# Minibinder mutations against ABHD11

The target is sn-1-specific diacylglycerol lipase ABHD11 from Araneidae.

Target sequence: MLKMLLLSVLVCFSSLLQTSLSTPVLAAKPKPVELKYSCMAVIPAEHQEQRPDDVPIILLHGMGGNKEVWHGIFEILALDTKKEVCIADLRNHGESPWNSDEYDVEAMTEDIKHLIDRLKAPKAILLGQSLGGKIAIHLALTYPERVEKIIIEDMRPNGVTAEAMQEMQFMAKIMKELDKDIPQGVTEIEAKKAFLKLLNERLEKMNVPFKLDDPSILPIKCSDGKCQWRFNPVIRDAILRNVNELMNESSGRFDGPALFIYGGKSNFKVGDDESNIKKLFPIAKLVEVAEADHMVHKYRKFTREVIKFINN

Starting binder sequence: MLKLDKDDMKILIIIAAFYDDDEEDDDDDKPWTDEDMINYILRELKKLIKDKKIKYILPFDDDGKTAYVPIN

The two are predicted to dock like this:
């Protein structure tokens, strides 16, 4: 009798403990940071001095990048869609604030929602590359009323593949090994050119059949002869550890227009995820750019398909 | 990587009025070059100027400053 009473009390306590621990927590939303951004709009002849009433387009870069990756495309989209187009530095990137404690996709999503509010827009069209694509996905699924359309450049809704992870980790490791070799006491252009040369020499020694030919893509900033990365090191450390730790699961459904445009040579393998994409985005369109790797926006087909999608 | 500021856009608008490029490049499989992007921008600006359908190009940033780049 006593043993059965003690067992009954232990089972009840364990059940209460599990119920208490599994209770949905109304956790405070991550506090947004004030992102740095730039915008462009074409003002029609009929308008006086007002920004367009249309929904703005917001372009979101990938991990380790910054808003400058969009130049060229940014201007072309503004001219050809006649919408307000904005480019933003994500938290821990470019000129935006750093937060080393909160920097997963959920936190970054609150930053973009806040940016839409700062633009005084009820909603936006989101174009995101890689990490930026994951943020756009998460925003569309969490706050569908704030999103008119999404364009996702080479990203699955939930996580990166093992092959893509290895590719990211390989490059991040090489760049970390070269941190001390970032040129100092030179101009930013000189630092980028010199570092690109060092990086390509390392890749050649490793028999990697890949060369970078554009030093301007390197996220190096120089000020007063001091040169460093334009991103918080926690971003690279997350890649080296496991970037999927930042990629909070996205669930739900967005019934609005979605374009998934991806590289045929990319290890992100977005085309293989079509059935899962369609569960989250029932009217999604998938477009392959056969010759592209992860940087699909380098290709003219990307720009043409994006303009067509936005203008329809 | 192409980088265009407000002063670069003013220069491109001036150049676009006199831009004469009849070459069509429809090769979707080619990567952009900086020259290709600039030529594309010049063609689009020329169309907009010729049609008189735009009054300004409005570059602005997070400081809330608005810069008007007049077409005429």
């Amino acid at each position: 009798m006593l043993k059965m009473l003690l067992l009954s009390v232990l089972v009840c306590f364990s059940s209460l403990l599990q119920t208490s621990l599994s209770t949905p927590v109304l956790a405070a939303k991550p506090k947004p940071v004030e992102l740095k951004y730039s915008c462009m709009a074409v003002i029609p002849a009929e308008h006086q001095e007002q920004r367009p009433d249309d929904v703005p387009i917001i372009l979101l870069h990938g991990m380790g990048g910054n808003k400058e990756v969009w130049h060229g495309i940014f201007e072309i989209l503004a001219l050809d869609t006649k919408k307000e187009v904005c480019i933003a530095d994500l938290r821990n990137h470019g000129e935006s604030p750093w937060n080393s404690d909160e920097y997963d996709v959920e936190a970054m999503t609150e930053d973009i929602k806040h940016l839409i509010d700062r633009l005084k827009a009820p909603k936006a069209i989101l174009l995101g590359q890689s990490l930026g694509g994951k943020i756009a996905i998460h925003l569309a699924l969490t706050y569908p009323e704030r999103v008119e359309k999404i364009i996702i450049e080479d990203m699955r809704p939930n996580g990166v593949t093992a092959e893509a992870m290895q590719e990211m980790q390989f490059m991040a490791k090489i760049m970390k090994e070269l941190d001390k070799d970032i040129p100092q006491g030179v101009t930013e252009i000189e630092a980028k050119k010199a570092f690109l040369k060092l990086l390509n020499e390392r890749l050649e020694k490793m028999n990697v059949p890949f060369k970078l030919d554009d030093p301007s893509i390197l996220p190096i900033k120089c000020s007063d002869g001091k040169c460093q990365w334009r991103f918080n090191p926690v971003i690279r450390d997350a890649i080296l550890r496991n970037v999927n730790e930042l990629m909070n699961e996205s669930s739900g459904r967005f019934d609005g227009p979605a374009l998934f445009i991806y590289g045929g040579k990319s290890n992100f393998k977005v085309g293989d995820d079509e059935s899962n994409i369609k569960k989250l985005f029932p009217i999604a369109k998938l477009v392959e750019v056969a010759e592209a790797d992860h940087m699909v926006h380098k290709y003219r087909k990307f720009t043409r398909e994006v303009i067509k999608f936005i203008n329809n | 990587m192409l980088k265009l500021d407000k002063d670069d856009m003013k220069i491109l608008i001036i150049i676009a009025a006199f831009y004469d490029d009849d070459e069509e490049d429809d090769d979707d499989d080619k990567p952009w070059t900086d020259e290709d992007m600039i030529n594309y921008i010049l063609r689009e600006l020329k169309k907009l100027i010729k049609d008189k359908k735009i009054k300004y190009i409005l570059p602005f940033d997070d400081d809330g400053k608005t810069a008007y780049v007049p077409i005429n």

All structures and effects on binding described here come from computation, not from experiment.

## Round 1: Met1 to serine, Glu44 to aspartate

With serine in place of the binder's Met1 and aspartate in place of its Glu44, the modelled interface improves. Ser1 gives up methionine's packing against target Val69 and Ser216 but keeps the backbone hydrogen bond to the latter. Asp44, in the binder's second helix, still touches target Leu79 and remains near the negative charge of target Asp80.

Elsewhere, binder Asp63 gains a salt bridge to target Lys36 and binder Tyr68 a hydrogen bond to the backbone of target Gln50, while two salt bridges to target Arg300 disappear. These mixed changes offer no clear explanation. Both mutations are carried forward.

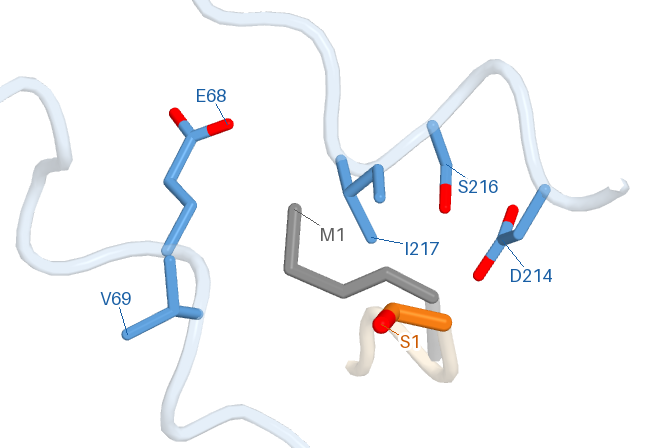
Serine in place of Met1 near target Val69, Asp214 and Ser216, with the old side chain gray, the new one orange and target residues blue. These views use one predicted model apiece and draw its polar contacts as dashes; the text goes by what most predictions agree on, which may be fewer bonds.

## Round 2: Ile54 to valine, Asp62 to serine

Valine in place of Ile54 and serine in place of Asp62 improve the modelled interface over the best design so far. Both lie in loops flanking the binder's first strand. Val54 retains the contacts with target Val42 and Lys82. Ser62 loses a salt bridge to target Lys36 but preserves the hydrogen bonds to target Tyr37.

Between them, binder Leu58 and Phe60 gain contacts with target Ala41 and Tyr37, respectively. The strand may be settling more closely, though neither mutation can be credited alone. Both are kept.

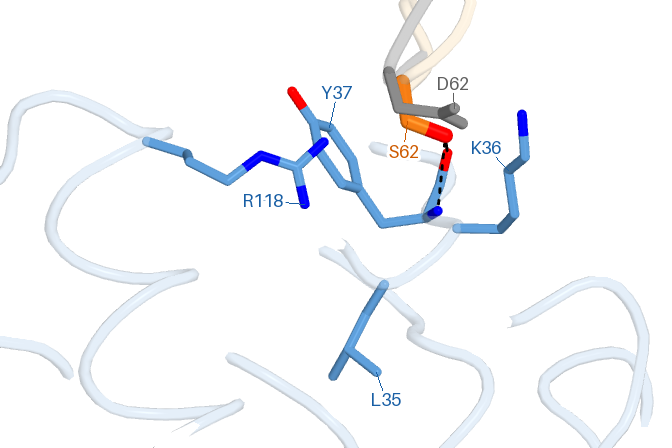
Serine in place of Asp62, with target Leu35, Lys36, Tyr37 and Arg118.

## Round 3: Asp44 to glutamine, Leu58 to lysine

Glutamine in place of Asp44 and lysine in place of Leu58 leave the modelled interface about the same. The neutral glutamine removes the like-charge pairing with target Asp80. In the first strand, Lys58 keeps its backbone hydrogen bond to target Ala41 but loses leucine's packing there. The effects may be small or may cancel, and neither mutation is kept.

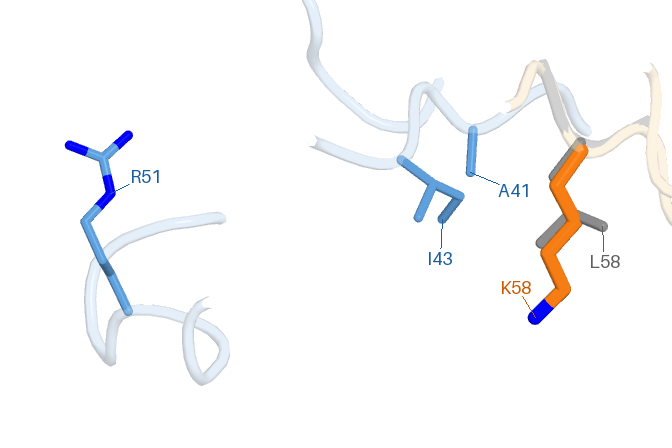
Lysine in place of Leu58, beside target Ala41, Ile43 and Arg51.

## Round 4: Ser1 to methionine, Leu58 to arginine

This round puts methionine in place of Ser1 and arginine in place of Leu58, and the modelled interface holds steady. Met1 makes the same backbone hydrogen bond to target Ser216. Arg58 no longer rests against target Ala41 and Ile43, yet its backbone pairing survives, which may explain the tolerance. The best design so far stands.

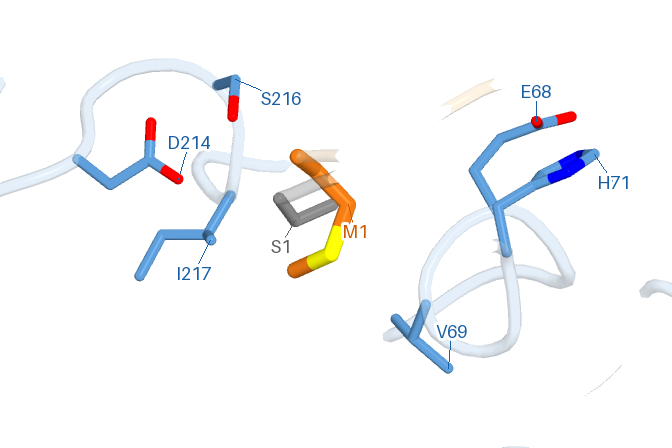
Methionine in place of Ser1, near target Glu68, Val69 and Ser216.

## Round 5: Ile57 to leucine, Pro59 to phenylalanine

With leucine in place of Ile57 and phenylalanine in place of Pro59, the modelled interface improves. Both first-strand positions face target Met40. Leu57 holds that contact while losing target Val42, and Phe59 lies against the methionine that proline only grazed.

An aromatic ring suits methionine's flexible, nonpolar side chain, and removing proline may also favor a regular strand. The mutations are not tested separately, and both enter the best design so far.

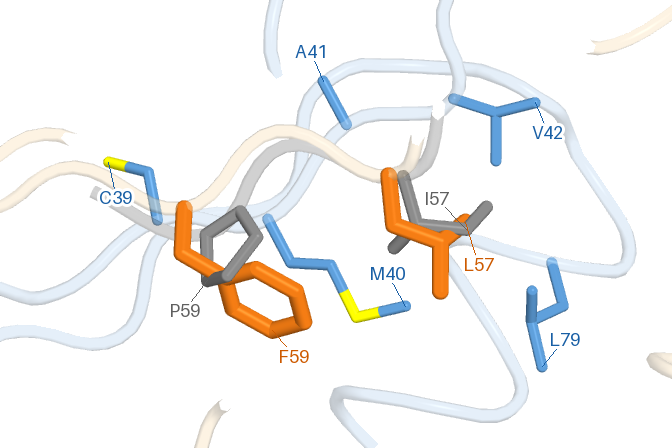
Leucine in place of Ile57 and phenylalanine in place of Pro59, with target Met40, Val42 and Leu79.

## Round 6: Leu58 to lysine, Phe60 to tyrosine

Lysine in place of Leu58 and tyrosine in place of Phe60 make no real difference to the modelled interface. On the first strand, Tyr60 adds a hydrogen bond to target Glu84 and trades contact with target Arg51 for Leu119. Lys58 again loses packing against target Ala41. Neither is adopted.

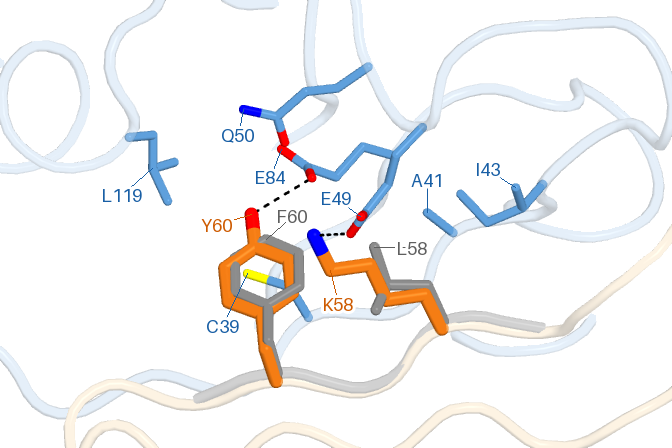
Tyrosine in place of Phe60 and lysine in place of Leu58, with target Ala41, Ile43, Glu84 and Leu119.

## Round 7: Asp44 to arginine, Tyr68 to glutamate

Given arginine in place of Asp44 and glutamate in place of Tyr68, the modelled interface stays level. Arg44 turns the like-charge pairing with target Asp80 into a salt bridge. In the binder's second strand, Glu68 loses tyrosine's packing and hydrogen bond with target Glu49. A gain may be offsetting a loss, but the pair cannot establish that. Both are dropped.

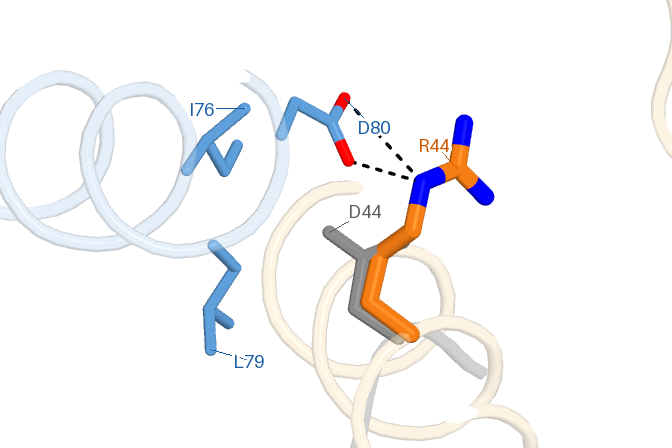
Arginine in place of Asp44, beside target Ile76, Leu79 and Asp80.

## Round 8: Lys53 to leucine, Phe60 to methionine

Leucine goes in place of Lys53 and methionine in place of Phe60, leaving the modelled interface essentially unchanged. Binder loop position 53 bonds to target Ala45 through its backbone, as leucine can equally do. Met60 loses the ring's contacts with target Tyr37 and Arg51 but retains target Cys39 and Glu84, which may be enough. Neither is kept.

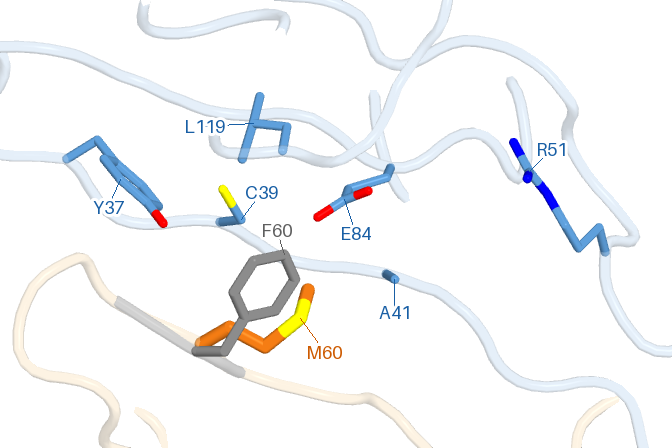
Methionine in place of Phe60, among target Tyr37, Cys39, Arg51 and Glu84.

## Round 9: Asp7 to glutamate, Phe60 to tyrosine

With glutamate in place of Asp7 and tyrosine in place of Phe60, the modelled interface is comparable to that of the best design so far. Position 7, in the binder's first helix, has no lasting target contact either way. Tyr60 again hydrogen-bonds to target Glu84, so its hydroxyl appears to bring little net benefit. Both mutations are set aside.

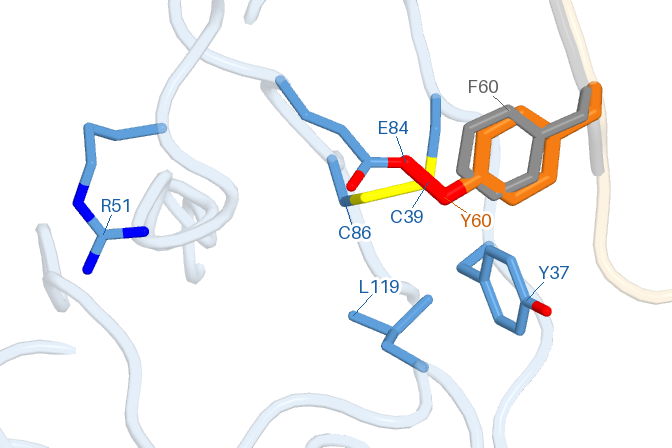
Tyrosine in place of Phe60, with target Cys39, Arg51, Glu84 and Leu119.

## Round 10: Ser1 to methionine, Leu2 to phenylalanine

Methionine in place of Ser1 and phenylalanine in place of Leu2 leave the modelled interface much as it was. Phe2 settles against target His71 and Gly72, which leucine only brushed. Met1 touches target Ser216 but loses the backbone hydrogen bonds to it and to target Asp214. The terminus seems to exchange one hold for another, and neither mutation is retained.

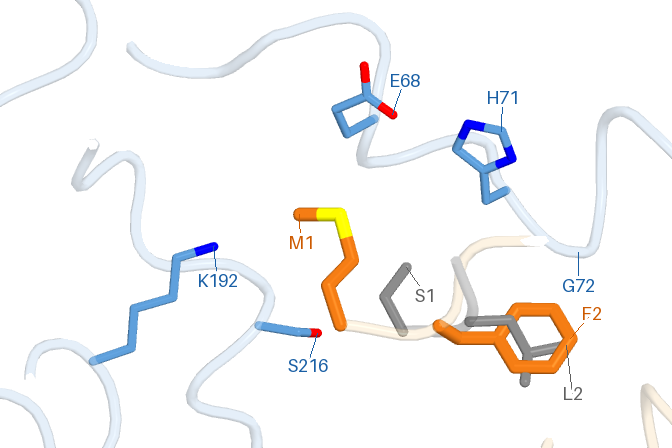
Methionine in place of Ser1 and phenylalanine in place of Leu2 near target His71, Gly72 and Ser216, with the old binder overlaid on the new pose.

## Round 11: Lys30 to histidine, Asp36 to asparagine

Histidine in place of Lys30, together with asparagine in place of Asp36, has no appreciable effect on the modelled interface. His30, in a binder loop, gains a backbone hydrogen bond with target Arg300. In the second helix, Asp36 has by now regained its salt bridge to that arginine, which neutral Asn36 cannot maintain. The changes may balance, and neither is kept.

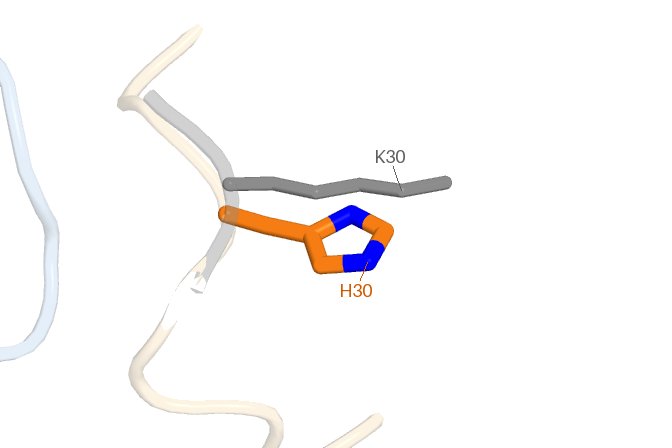
Histidine in place of Lys30, with no target residue near enough to draw.

## Round 12: Asp25 to glutamine, Met37 to valine

With glutamine in place of Asp25 and valine in place of Met37, the modelled interface holds steady. The binder loop at position 25 loses only a glancing contact with target Arg300. In the second helix, the shorter Val37 reaches target Gly72 but not Ile73, suggesting that the latter contact is dispensable. The best design so far is unchanged.

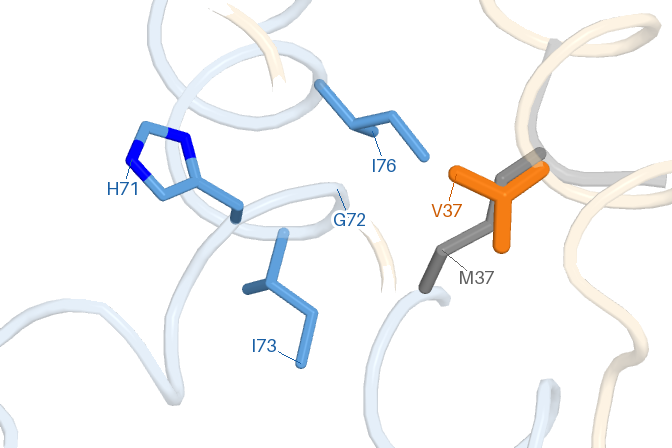
Valine in place of Met37, beside target Gly72, Ile73 and Ile76.

## Round 13: Lys53 and Asp63 to leucine

Leucine in place of both Lys53 and Asp63 yields a similar modelled interface. Leu53 preserves the backbone bond to target Ala45, while Leu63 forfeits the salt bridge to target Lys36. That loop charge pair therefore seems to contribute little. Neither mutation goes forward.

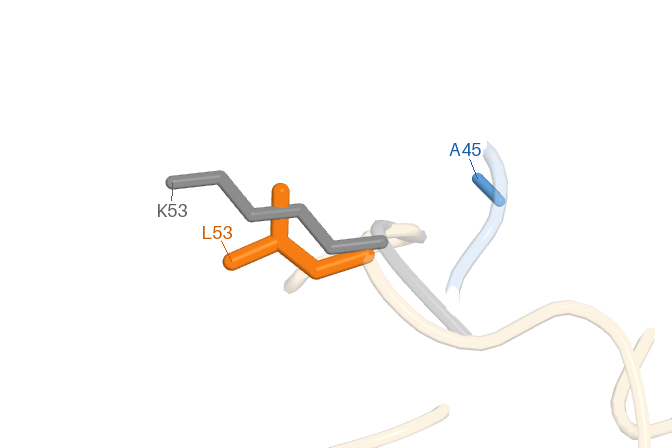
Leucine in place of Lys53, next to target Ala45.

## Round 14: Ser1 to methionine, Leu58 to lysine

When methionine stands in place of Ser1 and lysine in place of Leu58, the modelled interface stays about the same. Met1 now spreads across target Glu68, Val69, Ser216 and Ile217 but loses the hydrogen bond to target Asp214. Lys58 still touches target Ile43, without leucine's packing against target Ala41. The added terminal contact brings no net gain in this pairing, and both are discarded.

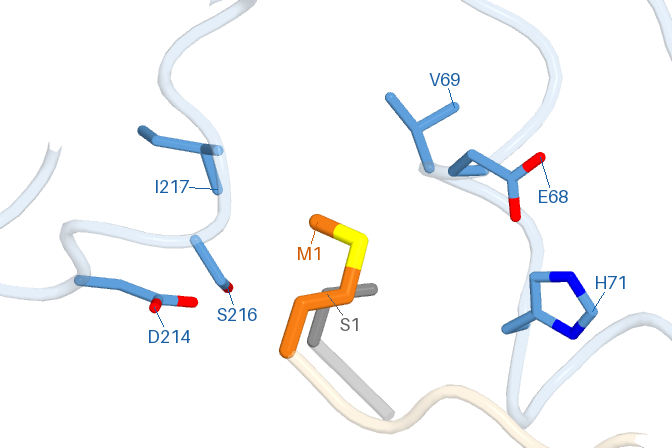
Methionine in place of Ser1, among target Glu68, Val69, Ser216 and Ile217.

## Round 15: Asp44 to glutamine, Val54 to isoleucine

Glutamine in place of Asp44 and isoleucine in place of Val54 leave the modelled interface level. Gln44 again removes the like charge beside target Asp80, and the larger Ile54 reaches target Pro44 as well as Val42. Both changes look helpful, so the contacts do not explain the result. Neither is kept.

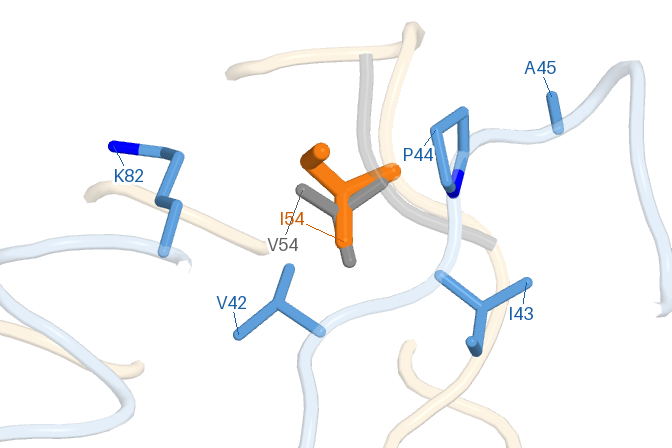
Isoleucine in place of Val54, with target Val42, Pro44 and Lys82.

## Round 16: Lys53 to tyrosine, Lys55 to phenylalanine

With tyrosine in place of Lys53 and phenylalanine in place of Lys55, the modelled interface is essentially unchanged. Tyr53 loses steady contact, and binder Val54 takes over its backbone bond to target Ala45. At the start of the first strand, Phe55 lies against target Val42 and Pro44 but loses backbone pairing with target Ile43. The segment appears to rearrange without benefit, and neither mutation is adopted.

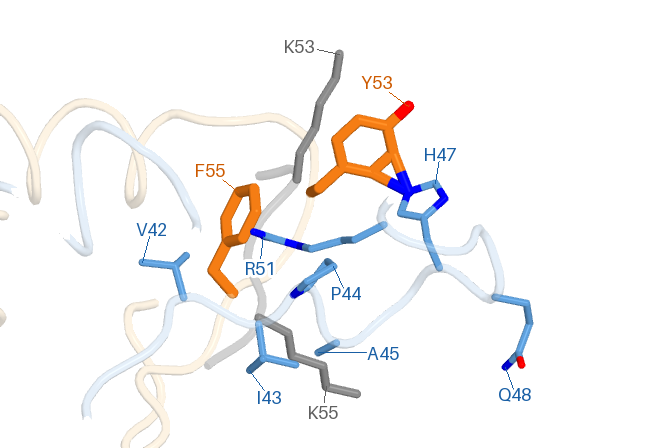
Phenylalanine in place of Lys55 and tyrosine in place of Lys53, along target Val42, Ile43, Pro44 and Ala45.

## The resulting design

The best design overall carries Ser1, Asp44, Val54, Leu57, Phe59 and Ser62, from rounds 1, 2 and 5. Its modelled interface improves greatly on the starting one and is confidently predicted.

Final binder sequence: SLKLDKDDMKILIIIAAFYDDDEEDDDDDKPWTDEDMINYILRDLKKLIKDKKVKYLLFFDSDGKTAYVPIN

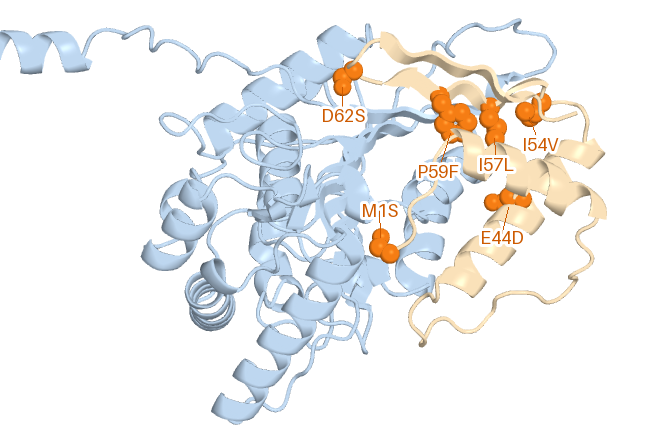
The whole final complex, with the target pale blue, the binder pale orange and side chains that differ from the start as orange spheres.

## What this target wants from a binder

The predictions favor a binder segment, positions 53 to 62, whose backbone pairs along target Tyr37 to Ala45. Leucine at 57 with phenylalanine at 59 gives target Met40 nonpolar partners, and the small Val54 and Ser62 are favored together on either side. Binder position 58 tolerates leucine, lysine or arginine, and position 60 phenylalanine, tyrosine or methionine, all with backbone pairing intact.

A second patch sets binder Trp32, Tyr40, Ile41 and Leu45 against the target helix bearing Ile76 and Leu79, with the tryptophan also reaching target Tyr299 and Thr303. These binder residues are never mutated, so the case for aromatic and aliphatic side chains there rests on contacts alone. Nearby, binder Asp28 and Asp36 complement target Arg304 and Arg300. Ser1 and Asp44 are favored as a pair over the starting residues, although alternatives at each later do about as well.

No round makes the modelled interface deteriorate, so advice on what to avoid is tentative. The predictions lean against isoleucine at 57 combined with proline at 59. They also give little reason to chase a lone salt bridge, an extra hydroxyl or a bulkier N-terminus, none of which brings a net gain in the combinations tried.